# Minibinder swaps against a bacterial DUF2237 domain-containing protein

Target sequence: MSEQKNVLGTALKSCCLKPKTGFYRDGFCRTDNHDYGRHVVCAIMTQEFLEYTASRGNDLSTPNPFFDFLGLKPGDKWCLCALRWLEAYQNGVAPEVVLESTHQSALDVIKKEYLFEKAYSNVNA

Starting binder: QTLIEKQIKLAEKLYDEIIEYLKAVKKGGKKKPFPPYLRKRVKKIVKKGKNMSRKQFLKWYFL

A model of the two together, with the target as the first chain:
């Protein structure tokens, strides 16, 4: 489990532990073949992205206590579904990504150039 | 957009399998194993409420 790698080829770091994000809700953008959403992109929420992705049917802002989900606000980190991040990127509203916490398999559907363009830190890979 | 719809359809099929599993357990019939990768997440939600709708499941699954 701790041996999954990020897009830099190093050990995957946690994305958000409060609240715990990720497909397994363990704070990491870990994935497997049954994670159909590919919750692999650790992104930092913006107001613009949250509004955009909600308009596309991906409401991440509304709290839902039934799921222990508090709703995301600008500044929160979350393991986004890869195609939702790509959709936002193609429409000019993708949030910044934490590369060390973004699972290597994000590259299966998102060009490396796009992710690195939106890197939260300027660390070259 | 079409790829996101494909992901949603896969999740809808999974919801149907979960509902059929729950029906089989209620009737005392043969029980297919609950998929291991979902056991932790779905067991918590199933214990809280047996009436999770398709719409609620999809919202939960893709958060």
């Amino acid at each position: 489990m701790s041996e999954q790698k990020n897009v830099l080829g190093t050990a995957l770091k946690s994305c958000c532990l409060k609240p715990k994000t990720g497909f397994y809700r363990d704070g990491f953008c870990r994935t497997d073949n049954h994670d159909y959403g590919r919750h692999v992109v650790c992104a930092i929420m913006t107001q613009e992205f949250l509004e955009y992705t909600a308009s596309r049917g991906n409401d991440l802002s509304t709290p839902n206590p039934f799921f222990d989900f508090l709703g995301l606000k600008p500044g929160d980190k979350w393991c986004l579904c890869a195609l939702r991040w790509l959709e936002a990127y193609q429409n000019g509203v993708a949030p910044e990504v934490v590369l060390e916490s973004t699972h290597q398999s994000a590259l299966d559907v998102i060009k490396k150039e796009y992710l690195f363009e939106k890197a939260y830190s300027n660390v070259n890979a | 957009q079409t790829l996101i719809e494909k992901q949603i359809k896969l999740a809808e099929k999974l919801y149907d399998e979960i509902i059929e599993y729950l029906k089989a357990v209620k009737k005392g019939g043969k029980k297919k194993p609950f998929p291991p990768y979902l056991r932790k997440r779905v067991k918590k939600i199933v214990k809280k409420g047996k009436n999770m709708s398709r719409k609620q499941f999809l919202k939960w699954y893709f958060l």

All structures and binding effects described here are computer predictions, not measurements.

## I4R+F62L+L63F

Q: What does I4R+F62L+L63F do at the binder's two ends?

A: It is expected to hurt badly. Originally, I4 rests on target L83 and R84, F62 on target G37 and C81, and L63 on target F69. The new design cannot be placed reliably, so contacts do not explain the loss.

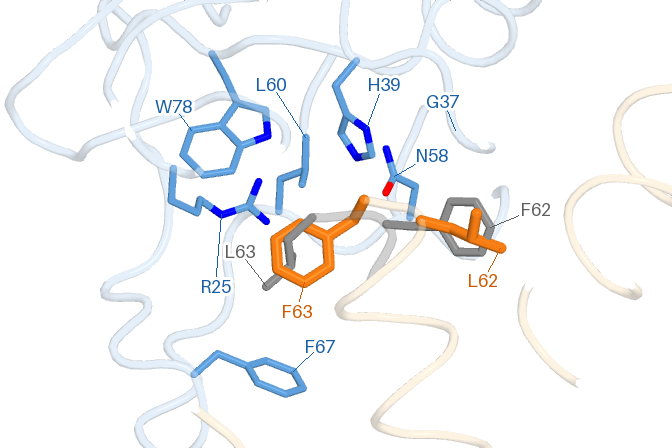
Binder L63F and F62L (old side chains gray, new orange) near target G37, H39 and F67 (blue). Each close-up shows one of several predicted models, with close polar atoms joined by dashes; some don't hold up in repeat predictions, and the text doesn't count them.

## R41M+K59S+Y61V+L63A

Q: How does R41M+K59S+Y61V+L63A fare in helices 2 and 3 and the tail?

A: These swaps are expected to hurt greatly. Binder positions 41 and 61 leave target F23, and 59 leaves target F67. Hydrogen bonds to the backbone of target F23 and H34 also go. The shorter side chains may simply not reach.

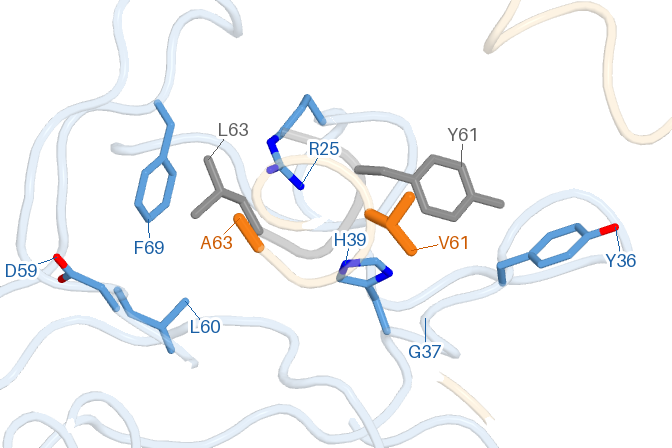
Binder L63A and Y61V near target Y36, H39 and F69.

## G49N+Y61L+L63Y

Q: What about G49N+Y61L+L63Y, in the binder's C-terminal region?

A: It is expected to hurt severely. Y63 adds a hydrogen bond to target N64, but L61 only grazes target F23 and H39, losing tyrosine's packing and its bond to the target H34 backbone. That loss may outweigh the gain.

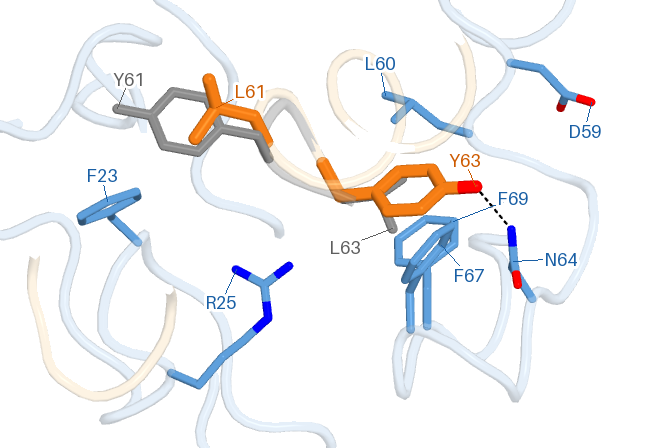
Binder L63Y and Y61L near target F23, N64 and F69.

## Q7F+L10M+Y37Q

Q: What follows from Q7F+L10M+Y37Q in helices 1 and 2?

A: The trio is expected to hurt badly. Binder Q7 and L10 lie against target Y36, and Y37 against target F23. Phenylalanine cannot make glutamine's hydrogen bond to the target backbone, but with no dependable model of the new complex, the cause is uncertain.

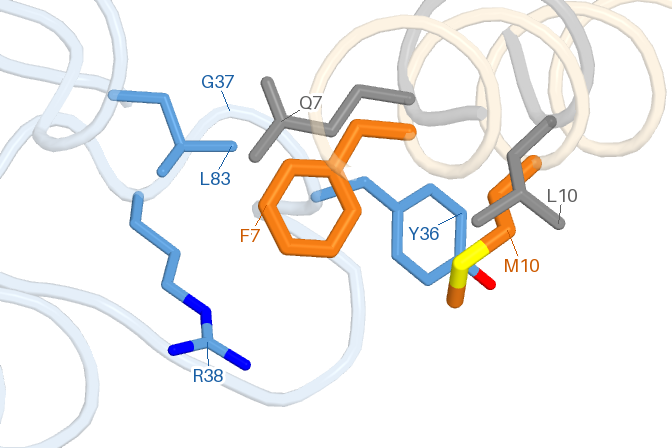
Binder Q7F and L10M near target Y36 and L83.

## L38Y+F62Q

Q: How does L38Y+F62Q in helices 2 and 3 compare?

A: It is expected to hurt. Binder Y38 settles against target F23 and H34, while Y61 loses target F23, perhaps through competition. Q62 trades packing on target G37 and C81 for a hydrogen bond to target R84.

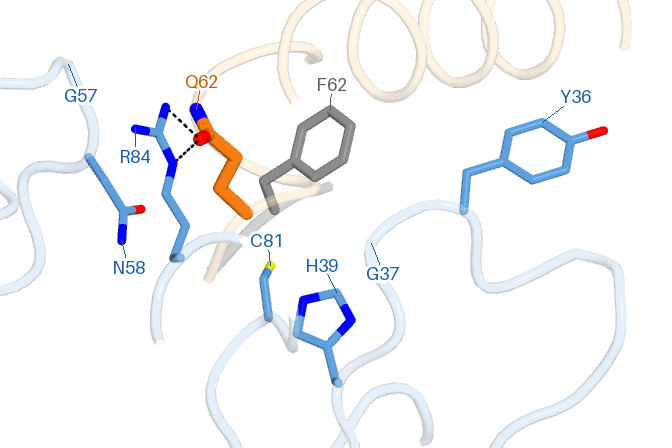
Binder F62Q near target G37, C81 and R84.

## A11D+L63I

Q: What does A11D+L63I do in helix 1 and the tail?

A: The pair is expected to hurt. D11 brings a charge near target Y36 without forming a salt bridge. I63 keeps target F69, but despite some new contacts, binder K59 loses target F67 and Y61 loses target F23.

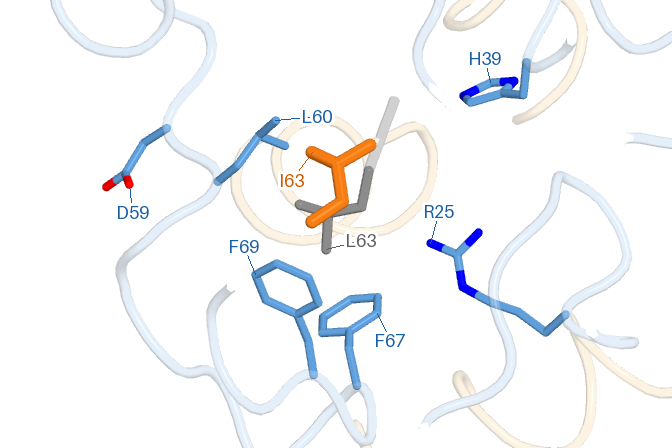
Binder L63I near target R25, F67 and F69.

## K48G+Y61H+L63R

Q: And K48G+Y61H+L63R, spanning helix 2 to the tail?

A: This is expected to hurt greatly. Glycine removes binder K48's salt bridge with target D68, and R63 puts a charge against hydrophobic target L60 and F69. Either could be costly. H61 still lies against target F23 and Y36.

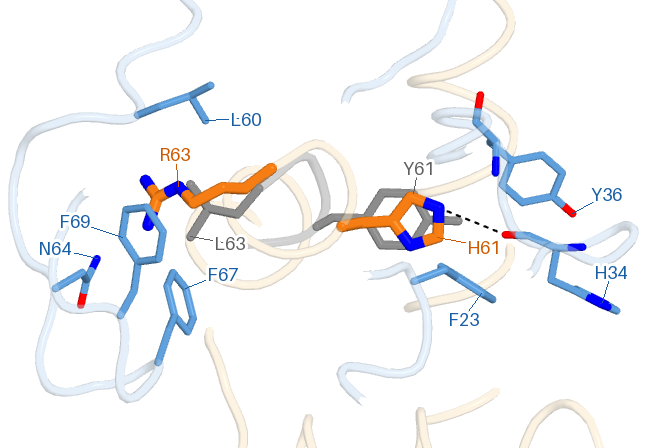
Binder L63R and Y61H near target F23, Y36, L60 and F69.

## D16E+V46I

Q: What is the effect of D16E+V46I in helices 1 and 2?

A: It is expected to make little difference. Both swaps are conservative, and neither position steadily touches the target before or after. The starting binder remains the current lead.

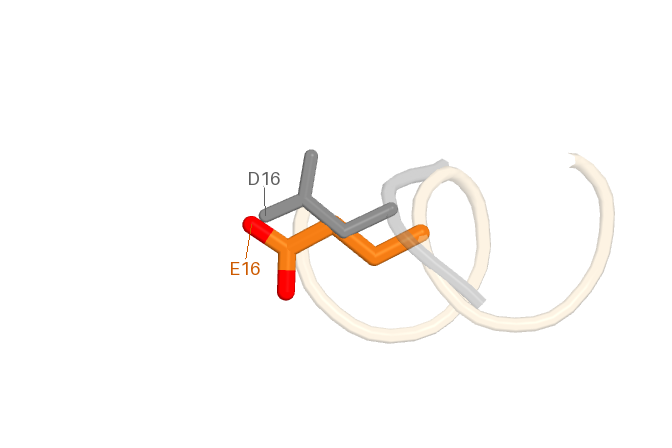
Binder D16E, with no target residue close enough to draw.

## Q7E+P35S+Y37G+K50R

Q: How does Q7E+P35S+Y37G+K50R fare across the first two helices and their loops?

A: It is expected to help, and this design becomes the current lead. E7 keeps its packing on target Y36 and L83 and forms a salt bridge with target R38. Binder S35 hydrogen-bonds to target D32 and H34, where proline made no steady contact. G37 gives up target F23 but bonds to target D32 through its backbone. Smaller residues plausibly let this stretch approach more closely. R50 makes no lasting contact.

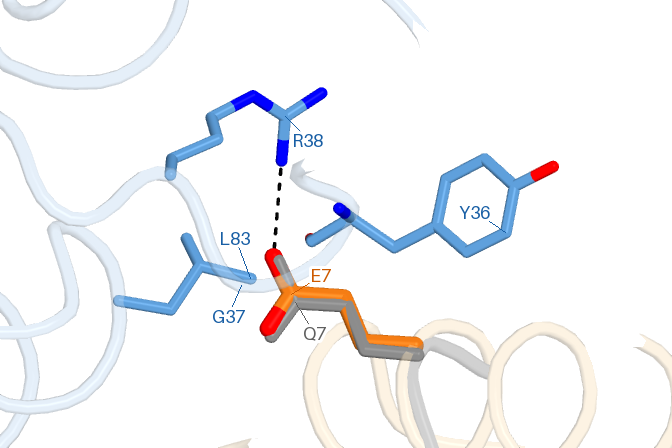
Binder Q7E near target Y36, R38 and L83.

## L10Y+S35N+G37M+Y61S

Q: What happens with L10Y+S35N+G37M+Y61S, all at the interface?

A: These swaps are expected to hurt severely. They enlarge binder residues facing target Y36, D32 and H34 and remove the ring at 61. No reliable complex emerges, so crowding and lost packing are only guesses.

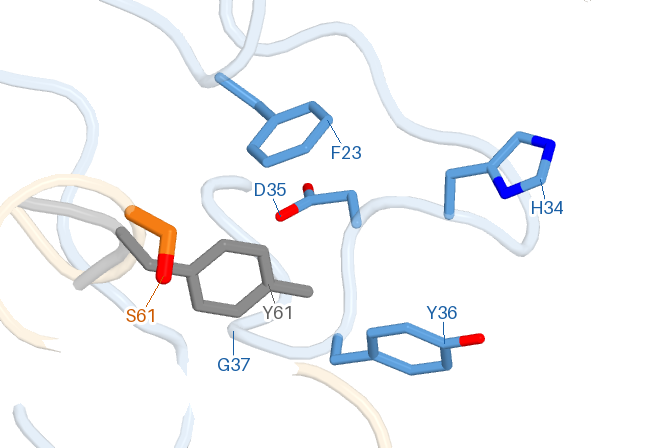
Binder Y61S near target F23, H34 and Y36.

## L38M+S53T

Q: What does L38M+S53T change in helix 2 and the following loop?

A: It is expected to be roughly neutral. Binder L38 touches target F23 and H34, whereas M38 here keeps only the latter. Position 53 has no steady contact either way.

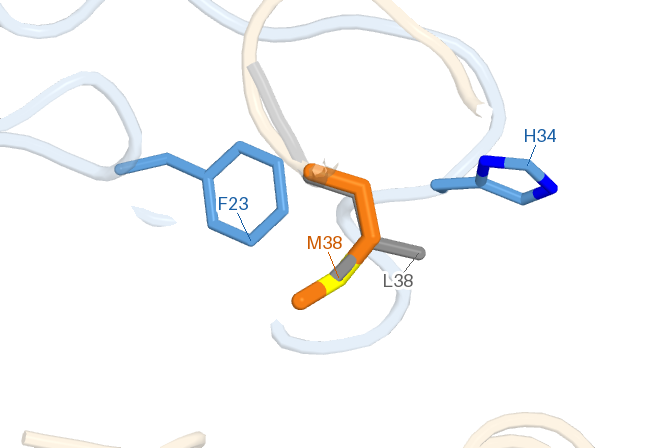
Binder L38M near target F23 and H34.

## F34L+L38M

Q: How about F34L+L38M, around the start of helix 2?

A: The pair is expected to help, and both swaps join the current lead. L34 keeps target H34, and M38 touches target F23 and H34. Binder L14 also reaches target H34, and R41 meets target R25. Since L38M was neutral alongside S53T, the smaller residue at 34 may be responsible, alone or with methionine.

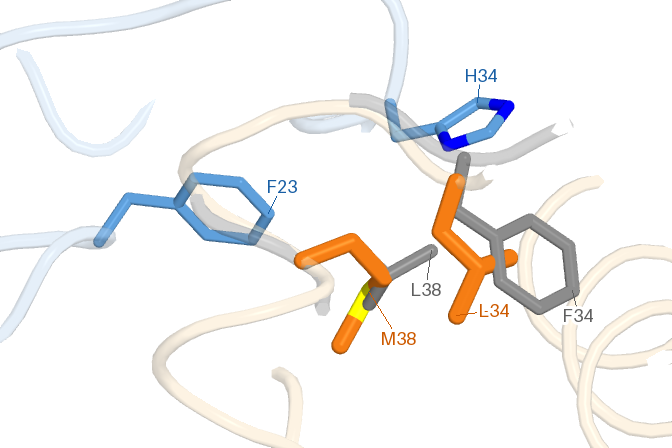
Binder L38M and F34L near target F23 and H34.

## E7Q+M38L+Y61Q

Q: What comes of E7Q+M38L+Y61Q, which includes two reversions?

A: It is expected to hurt badly. Neutral Q7 loses the salt bridge to target R38. Q61 still bonds to the target H34 backbone but leaves target F23, suggesting that hydrogen bonding alone is insufficient here. L38 keeps methionine's partners.

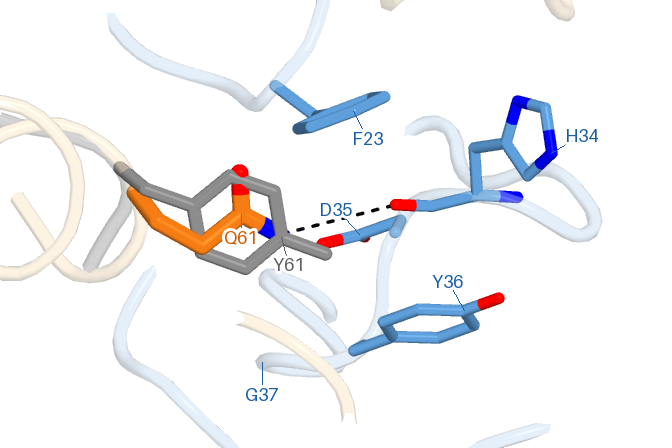
Binder Y61Q near target F23, H34 and Y36.

## I18Y+V42L+Y61H

Q: How does I18Y+V42L+Y61H, one swap per helix, turn out?

A: It is expected to help, and all three carry forward. Histidine, a smaller polar ring, preserves tyrosine's packing on target F23 and its bonds to the backbone of target H34 and Y36. Binder R50 gains a hydrogen bond to target P65, and L63 one to target R25. Y18 and L42 have no steady target contact, so any effect is probably indirect. The earlier loss with Y61H likely came from its companion swaps or the different background.

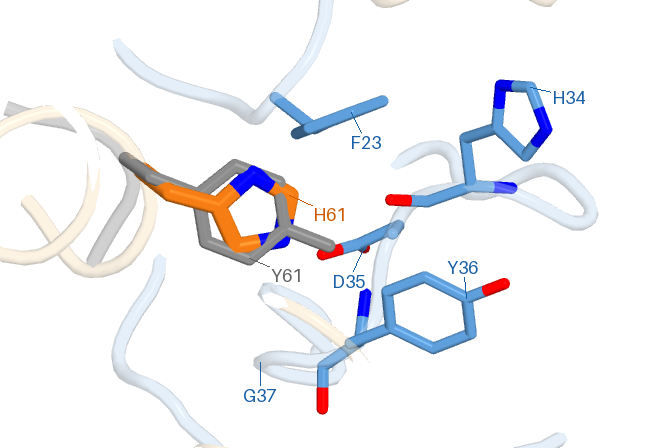
Binder Y61H near target F23, H34 and Y36.

## L10I+L34R+K59R

Q: What does L10I+L34R+K59R do in helix 1, the following loop and helix 3?

A: It is expected to hurt greatly. The new residues still touch target Y36, H34 and F67, respectively, which explains little. However, binder E7 loses target Y36, and S35 and M38 lose interactions with target H34, suggesting a disturbed fit nearby.

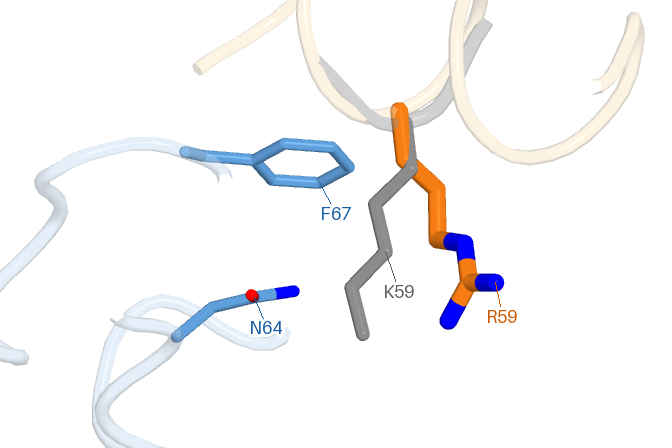
Binder K59R near target N64 and F67.

## P36W+R41V+K44H

Q: What if helix 2 carries P36W+R41V+K44H?

A: This is expected to hurt severely. W36 reaches target M1 and Y24, but V41 loses target R25 and H44 loses target D68. Binder S35 also loses its hydrogen bonds to target D32 and H34, possibly displaced by the bulky tryptophan. Removing the like charge near target R25 does not compensate.

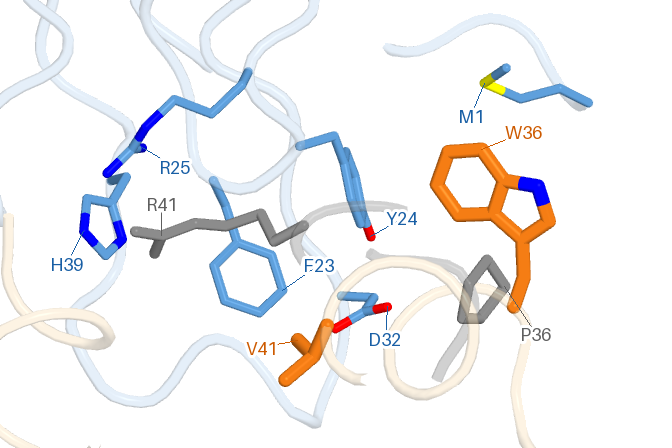
Binder R41V and P36W near target F23, Y24, R25 and D32.

## K9E+K44P+Q56E

Q: How does K9E+K44P+Q56E, across all three helices, compare?

A: It is expected to help, giving a new current lead. P44 largely withdraws from target D68, while binder I45 gains packing on target F66 and K48 bonds to the backbone of target P65 and F66, replacing R50. Proline may reposition the end of helix 2. E56 keeps target F67, and position 9 still has no steady contact.

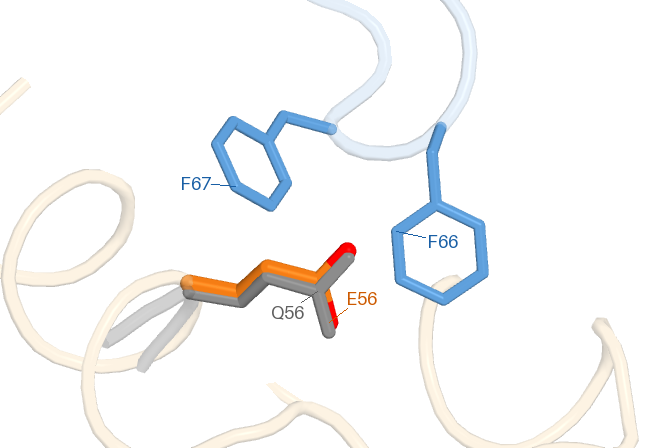
Binder Q56E near target F66 and F67.

## A11L+L63I

Q: What results from A11L+L63I in helix 1 and the tail?

A: The pair is expected to hurt badly. L11 gains packing on target Y36, but binder H61 loses its bond to target H34, and the backbone at 63 switches from target R25 and H39 to W78. Both designs with L63I lose ground, hinting that isoleucine's branching fits poorly.

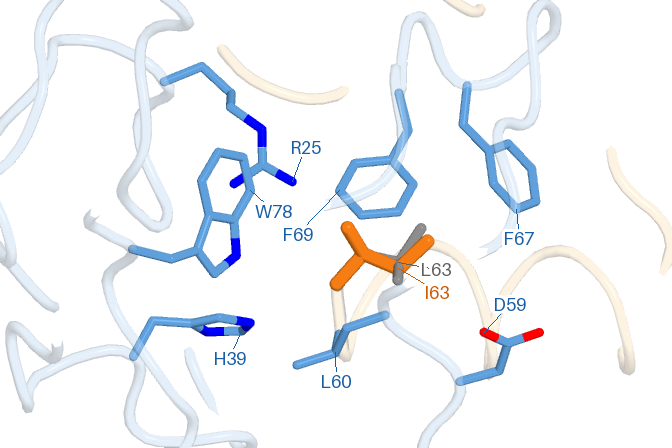
Binder L63I near target R25, H39, F69 and W78.

## What this target wants

The best design overall combines Q7E+P35S+Y37G+K50R, F34L+L38M, I18Y+V42L+Y61H and K9E+K44P+Q56E, and is predicted to bind far better than the start.

Its sequence: QTLIEKEIELAEKLYDEYIEYLKAVKKGGKKKPLSPGMRKRLKPIVKKGRNMSRKEFLKWHFL

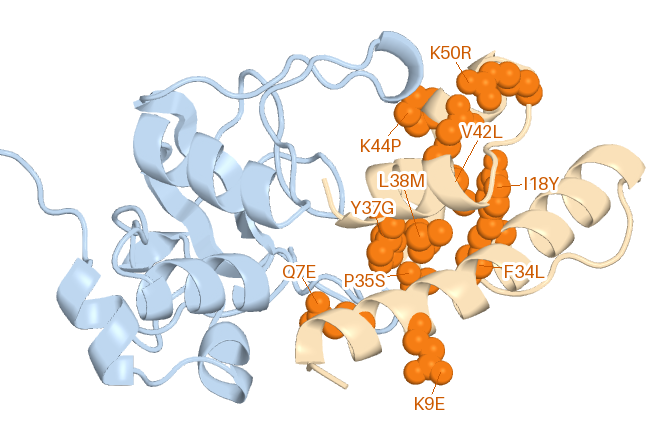
The final complex, with the target pale blue, the binder pale orange and changed side chains as orange spheres.

The predictions favor hydrophobic binder residues at 4 and 10 against target L83 and Y36, with glutamate at 7 near target R38, although that salt bridge is absent from the final model. Around target D32, H34 and F23, they favor small hydrogen-bonding residues at binder 35 and 37, flanked by L34 and M38. Binder I45, K59 and W60 cover target F66 or F67, R41 rests on target F23, and a positive charge at 48 pairs with target D68. At the binder's end, they favor a hydrogen-bonding ring at 61, phenylalanine at 62 and leucine at 63.

They disfavor non-aromatic residues at 61, replacements at 62 or 63, and added bulk at 35 to 37. Because every design combines swaps, each of these preferences is an inference.